Scientist: The target is a putative transcription regulator from Bifidobacterium subtile, possibly just one domain of it. Its sequence is: MHAARMSVRHGEYCPLDCTLGILSGKWKSIIVCRLMHEPLHFGEIHRSIPSCPKRTLAMQLAELEEDGIVARQVEHEGAVIRTRHSLTESGASLATIVRQMDEWGMEYLSRLSTLPDKTVQAA

The binder is an antibody Fv, which starts as: VH: QVQLKESGPGLVAPSQSLSITCTVSGFDLSESLINWIRQPPGKGLEWLGMIFSRKITNYNSALKSRLSITKDNSKSQVFLKMNSLQTDDTARYYCARGYILFIPPEDSYYWGQGTLVTVSA VL: DIQMTQTTSSLSASLGDRVTISCRASHDIDNNLNWYQQKPDGTLKLLIYYADTLKSGVPSRFSGSGSGTDYSLTISNLEQEDVATYFCQQDYLLRWTFGGGTKLEIK

Where does it sit?

Colleague: On several helices and adjoining loops, where the target mixes hydrophobic residues such as Met36, Met106 and Leu109 with charged ones such as Arg34, Arg99 and Asp102. Numbering runs sequentially along each chain, with no antibody scheme. All structures and effects on binding are computed, and none has been measured.

Scientist: The first trial changes heavy-chain isoleucine 56 to asparagine, phenylalanine 102 to leucine and proline 104 to arginine, plus light-chain tyrosine 50 to phenylalanine. What is the impact on binding strength?

Colleague: Predicted strength falls sharply. The original heavy-chain residues touch target Met106 and Glu107, Met36 and His37, and Arg34 and Ser48, respectively, while light-chain Tyr50 meets target Pro50 and Ser51. The variant cannot be placed reliably, so its contacts offer no explanation.

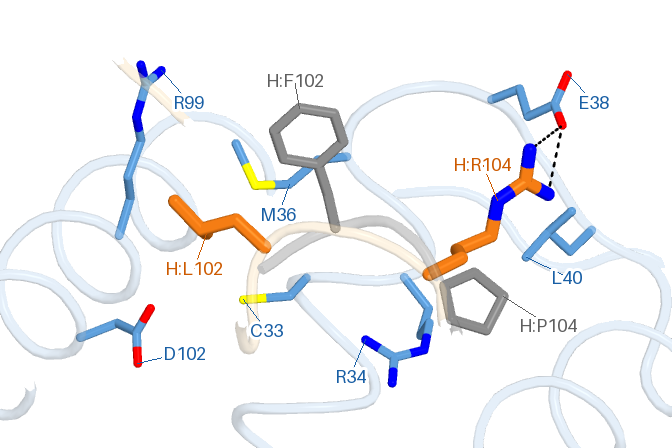
Heavy-chain phenylalanine 102 to leucine and proline 104 to arginine, with old side chains gray, new ones orange and target residues, including Arg34 and Met36, blue. Here and below, any dashes link polar atoms that lie close in one sampled model; the discussion ignores those that don't recur across predictions.

Scientist: Does changing heavy-chain glutamate 31 to tyrosine and phenylalanine 102 to asparagine tighten or loosen the starting complex?

Colleague: It loosens the modelled complex greatly. The substitutions remove the charge that pairs with target Arg99 and the ring lying against target Met36 and His37. Either loss could matter, but the new arrangement is too uncertain to interpret.

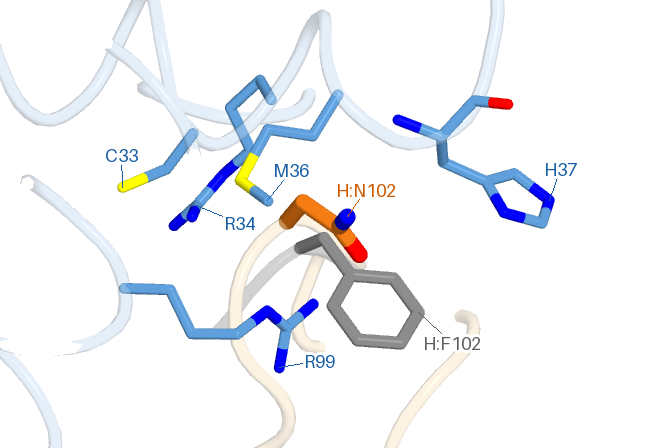
Heavy-chain phenylalanine 102 to asparagine, with target Met36, His37 and Arg99.

Scientist: Take heavy-chain isoleucine 56 to serine and phenylalanine 102 to aspartate, with light-chain tyrosine 50 to phenylalanine and leucine 94 to isoleucine. Is that a stronger or weaker candidate?

Colleague: Weaker than the start, by prediction. Heavy-chain Ser56 hydrogen-bonds to target Glu107, and heavy-chain Asp102 gains a hydrogen bond to target His37 and a salt bridge to Arg99. However, the binder shifts, and heavy-chain Tyr99 and Asn58 lose their hydrogen bonds. The new polar contacts may not repay those losses and the cost of shedding water.

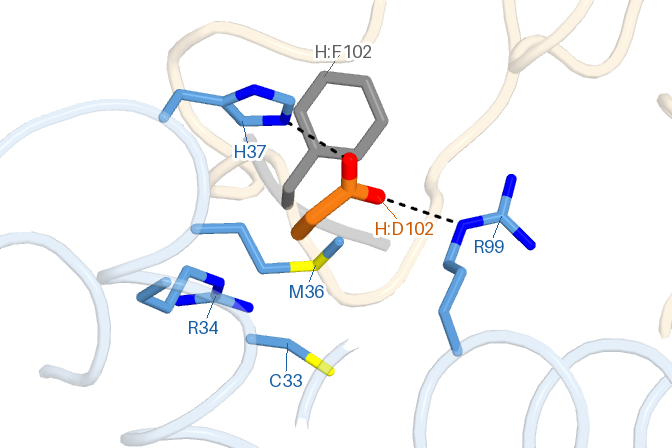
Heavy-chain phenylalanine 102 to aspartate, with target Cys33, Met36, His37 and Arg99.

Scientist: Would you expect heavy-chain asparagine 58 to threonine and light-chain tyrosine 49 to leucine to destabilise the complex?

Colleague: No, predicted stability stays about the same, so the start remains the best design so far. Heavy-chain 58 trades a hydrogen bond to target Ser113 for contact with Ser110. Light-chain 49, a framework position, loses its hydrogen bond to the backbone of target Arg47. Neither bond seems essential here.

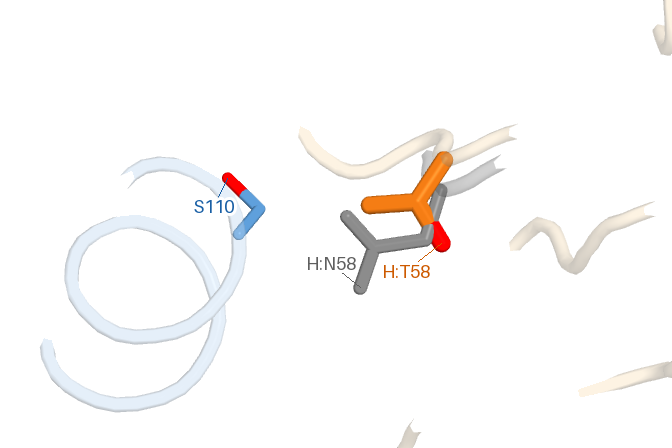
Heavy-chain asparagine 58 to threonine beside target Ser110, with the old binder superimposed on the new pose.

Scientist: How does binding respond to heavy-chain phenylalanine 52 to tyrosine, isoleucine 56 to leucine and proline 104 to leucine, with light-chain serine 56 to arginine?

Colleague: Predicted strength increases, and all four are carried forward. Heavy-chain Tyr52 keeps the ring's contacts with target Glu103 and Met106 and adds a hydrogen bond to Glu103. Heavy-chain Leu56 and Leu104 retain contact with target Met106 and Arg34, respectively, but not Glu107 and Ser48. Light-chain 56, previously unengaged, now puts a positive charge near target Arg47.

The binder also shifts: heavy-chain Tyr99 switches its hydrogen bond from target Asp102 to Arg34, and heavy-chain Glu31 gains one to target His37. The new hydroxyl plausibly helps, but its contribution is not isolated.

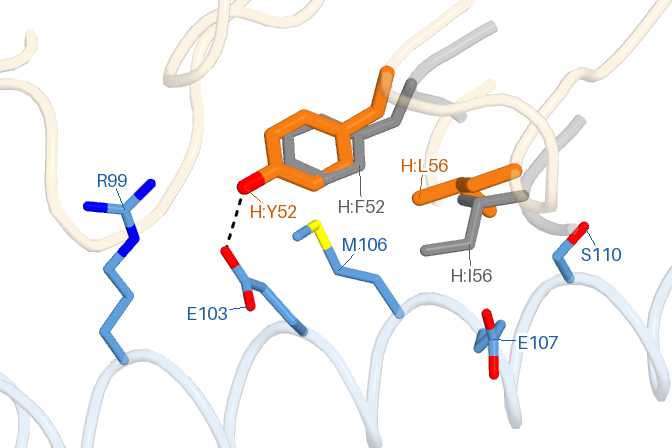
Heavy-chain phenylalanine 52 to tyrosine and isoleucine 56 to leucine, with target Glu103, Met106 and Glu107.

Scientist: On that design, does light-chain tyrosine 92 to asparagine tighten or loosen the complex?

Colleague: It tightens the modelled complex and is kept. Neither side chain touches the target consistently, so the effect may be indirect, through the shape of the loop. Next door, light-chain Leu93 gains contact with target Met106, while light-chain Leu94 moves from that methionine to target Leu109.

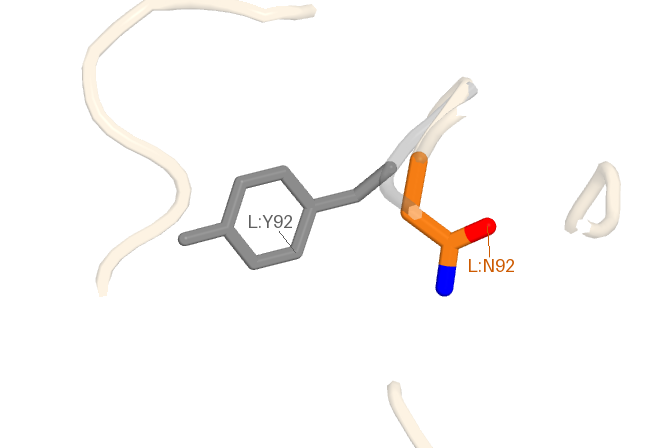
Light-chain tyrosine 92 to asparagine, with no target residue near enough to draw.

Scientist: Consider heavy-chain tyrosine 52 to phenylalanine and leucine 104 to proline, with light-chain threonine 53 to valine and arginine 56 to serine. Stronger or weaker?

Colleague: Much weaker, the prediction suggests. Heavy-chain 52 loses its hydrogen bond to target Glu103, and heavy-chain 104 loses a contact it now has with target Leu40. Light-chain 53 still touches target Pro50, and light-chain Ser56 replaces a like-charge encounter with a hydrogen bond to target Arg47. The heavy-chain reversals look the likelier cause, though all four come together.

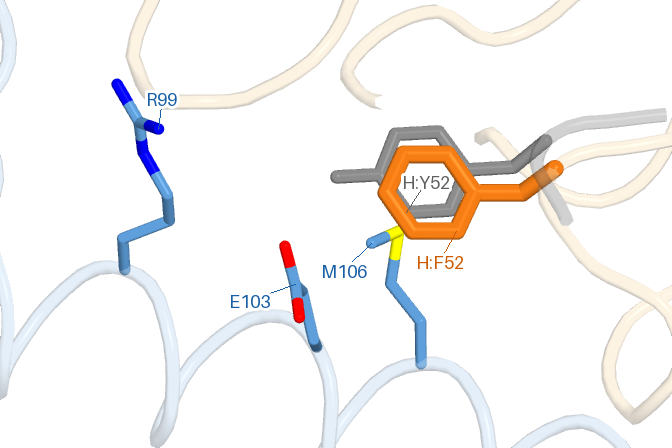
Heavy-chain tyrosine 52 to phenylalanine, with target Arg99, Glu103 and Met106.

Scientist: Would heavy-chain leucine 101 to phenylalanine destabilise the complex?

Colleague: Yes, it is predicted to. The leucine nestles among target Ile30, Cys33 and Asp102, with a backbone hydrogen bond to Arg34. Phenylalanine preserves all that and also reaches target Ser29. Extra contact need not mean a better fit, and this large nonpolar ring may crowd a partly polar spot.

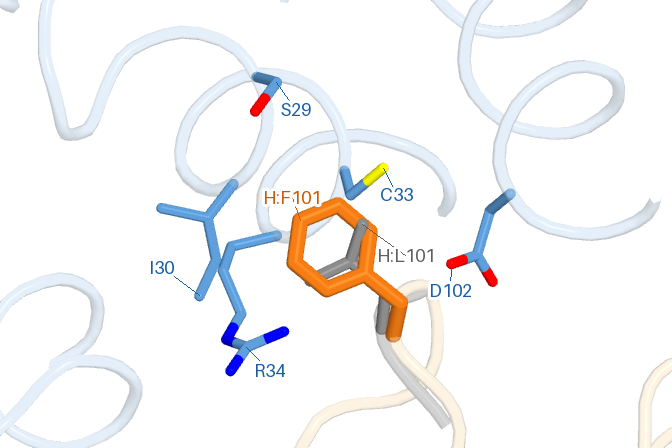
Heavy-chain leucine 101 to phenylalanine, with target Ser29, Ile30, Cys33 and Asp102.

Scientist: What does light-chain arginine 56 to threonine do to binding strength?

Colleague: Predicted strength is essentially unaffected, so arginine stays. Threonine removes the positive charge near target Arg47 and hydrogen-bonds to it instead. That sounds favorable, but perhaps water screens the repulsion and competes for the bond.

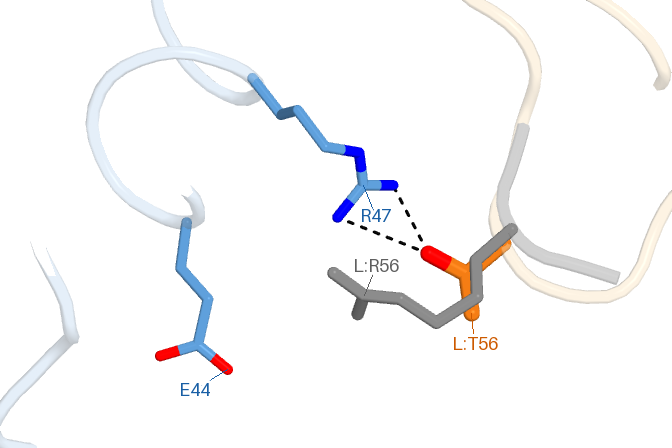
Light-chain arginine 56 to threonine, with target Glu44 and Arg47.

Scientist: Does the complex tighten or loosen with heavy-chain lysine 55 to aspartate, tyrosine 99 to serine and leucine 101 to phenylalanine, plus light-chain leucine 94 to alanine?

Colleague: It loosens greatly in the model. Three shortened side chains lose their partners: heavy-chain 55 leaves target Glu107, heavy-chain 99 leaves target Arg34, and light-chain 94 leaves target Leu109. The phenylalanine is unfavorable alone, and these losses probably add to its cost.

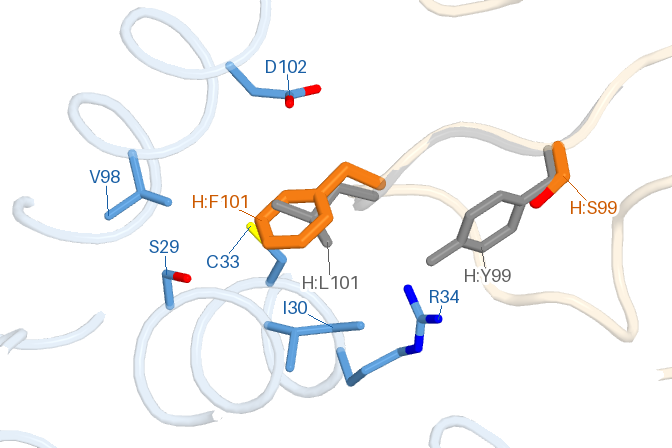
Heavy-chain leucine 101 to phenylalanine and tyrosine 99 to serine, with target Ile30, Arg34 and Asp102.

Scientist: Would heavy-chain leucine 101 to histidine with light-chain leucine 93 to isoleucine make a stronger or weaker candidate?

Colleague: Stronger, by prediction, and this becomes the best design so far. Histidine keeps the leucine's contacts and adds a hydrogen bond to target Asp102. Its smaller, polar ring may suit this spot better than phenylalanine's. Light-chain Ile93 only grazes target Met106, which light-chain Leu94 now touches again, so either substitution could contribute.

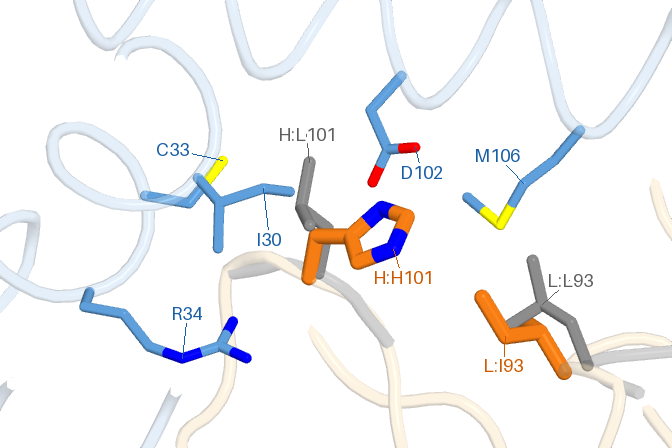
Heavy-chain leucine 101 to histidine and light-chain leucine 93 to isoleucine, with target Ile30, Cys33, Asp102 and Met106.

Scientist: Do you expect light-chain threonine 53 to phenylalanine to destabilise that complex?

Colleague: Yes, the modelled complex is less stable. Threonine touches target Pro50, and the ring extends to His46 and Arg47 too. Elsewhere, heavy-chain Leu56 loses a regained contact with target Glu107, and light-chain Leu94 loses target Met106. Bulk on one side may disturb the fit on the other.

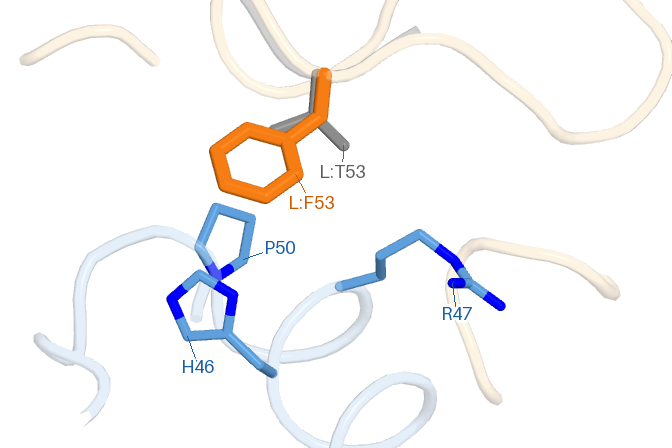
Light-chain threonine 53 to phenylalanine, with target His46, Arg47 and Pro50.

Scientist: What is the impact of heavy-chain histidine 101 to glycine with light-chain threonine 53 to isoleucine?

Colleague: Predicted binding strength decreases. Glycine keeps the backbone hydrogen bond to target Arg34 but has no side chain to meet Ile30, Cys33 or Asp102. Isoleucine still touches target Pro50, though light-chain Leu94 again loses target Met106. The vacated space is a plausible cause, but the light-chain substitution may share the blame.

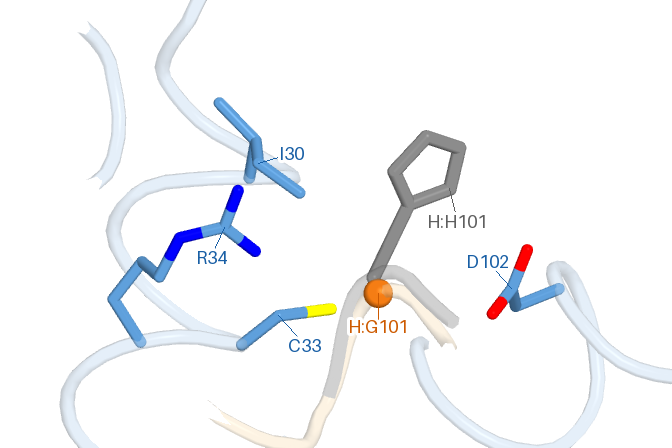
Heavy-chain histidine 101 to glycine, with target Ile30, Cys33, Arg34 and Asp102.

Scientist: Does heavy-chain glutamate 106 to tyrosine tighten or loosen the complex?

Colleague: It loosens the modelled complex severely. In the best design so far, the glutamate forms a salt bridge with target Arg47. Tyrosine rests against target Arg47 and Ser48 but offers no opposite charge, and heavy-chain Glu31 loses its hydrogen bond to target His37. Packing appears a poor replacement for this charge pair.

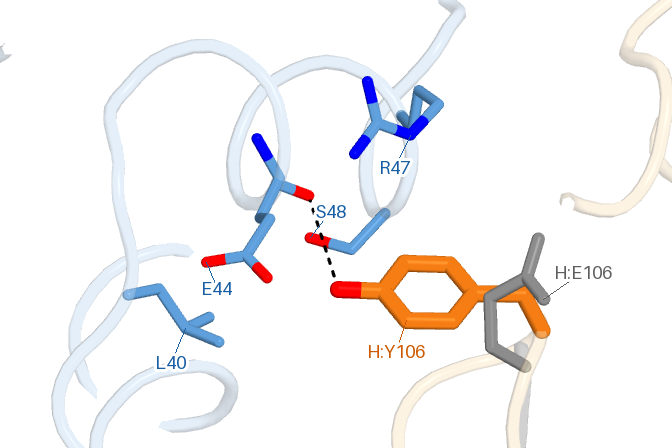
Heavy-chain glutamate 106 to tyrosine, with target Arg47 and Ser48.

Scientist: Is the candidate stronger or weaker with light-chain leucine 94 to glutamate?

Colleague: Far weaker, according to the prediction. Leucine lies against target Met106 and Leu109, whereas glutamate makes no lasting contact. A carboxylate presumably prefers water to this hydrophobic patch.

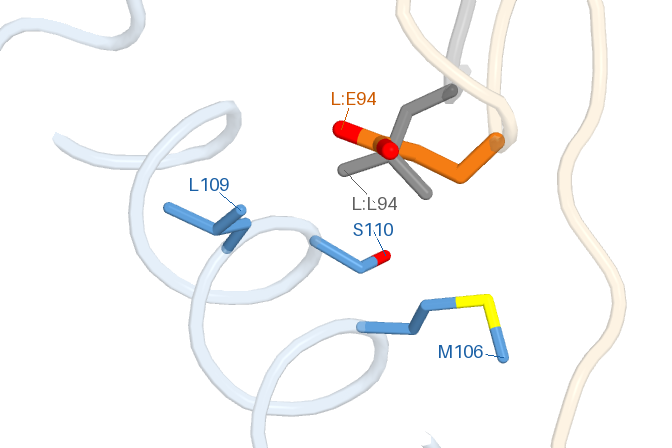
Light-chain leucine 94 to glutamate, with target Met106, Leu109 and Ser110.

Scientist: Would you expect heavy-chain proline 105 to leucine to destabilise the complex?

Colleague: Yes, the predicted destabilisation is large. Proline touches target Arg34 and Ser48. Leucine keeps Ser48 but trades Arg34 for target Pro50, which light-chain Thr53 no longer reaches. New light-chain contacts with target Val120 and Ala123 apparently do not compensate. Proline restricts the backbone, so it may also hold the third heavy-chain binding loop in shape.

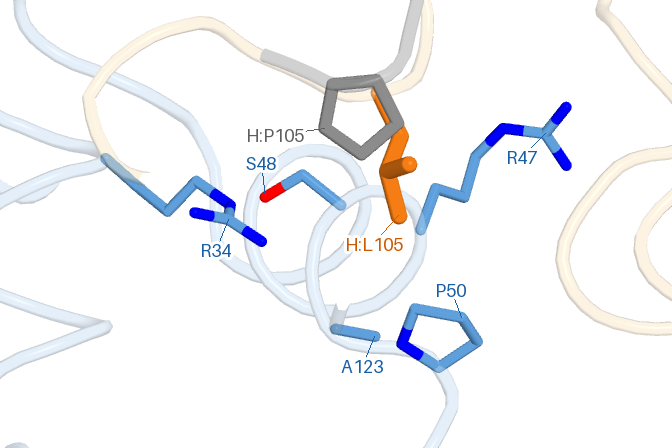
Heavy-chain proline 105 to leucine, with target Arg34, Ser48 and Pro50.

Scientist: Which design is best overall?

Colleague: The one carrying heavy-chain Tyr52, Leu56, His101 and Leu104 with light-chain Arg56, Asn92 and Ile93. It is predicted to bind far better than the start, with a confidently modelled interface. Its sequence is: VH: QVQLKESGPGLVAPSQSLSITCTVSGFDLSESLINWIRQPPGKGLEWLGMIYSRKLTNYNSALKSRLSITKDNSKSQVFLKMNSLQTDDTARYYCARGYIHFILPEDSYYWGQGTLVTVSA VL: DIQMTQTTSSLSASLGDRVTISCRASHDIDNNLNWYQQKPDGTLKLLIYYADTLKRGVPSRFSGSGSGTDYSLTISNLEQEDVATYFCQQDNILRWTFGGGTKLEIK

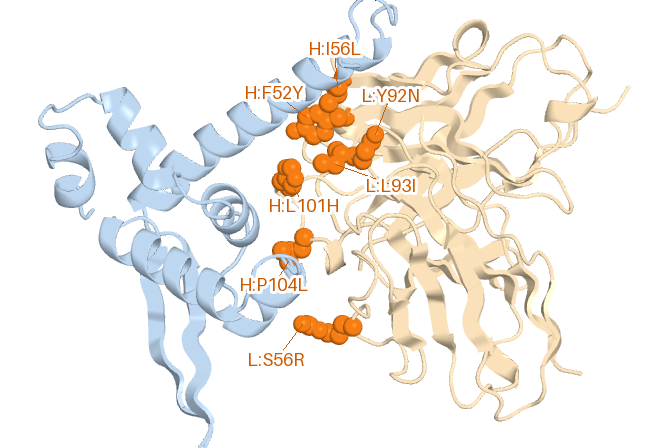
The whole final complex, with the target pale blue, the binder pale orange and side chains that differ from the start as orange spheres.

Scientist: So what does this target want from a binder?

Colleague: The predictions favor an interface centred on the third heavy-chain binding loop. Single substitutions support a negative charge at heavy-chain 106 facing target Arg47, proline at heavy-chain 105, and a hydrophobic leucine at light-chain 94 against target Met106 and Leu109.

With less certainty, because the substitutions come in groups, they favor histidine at heavy-chain 101 for target Asp102, tyrosines at heavy-chain 52 and 99 for target Glu103 and Arg34, and phenylalanine at heavy-chain 102 against target Met36. Heavy-chain Glu31 also seems worth keeping opposite target Arg99.

Light-chain 56 appears more tolerant. The predictions argue against phenylalanine at heavy-chain 101 or light-chain 53, a negative charge on the target's Met106 and Leu109 patch, and trimming side chains until they no longer reach their partners.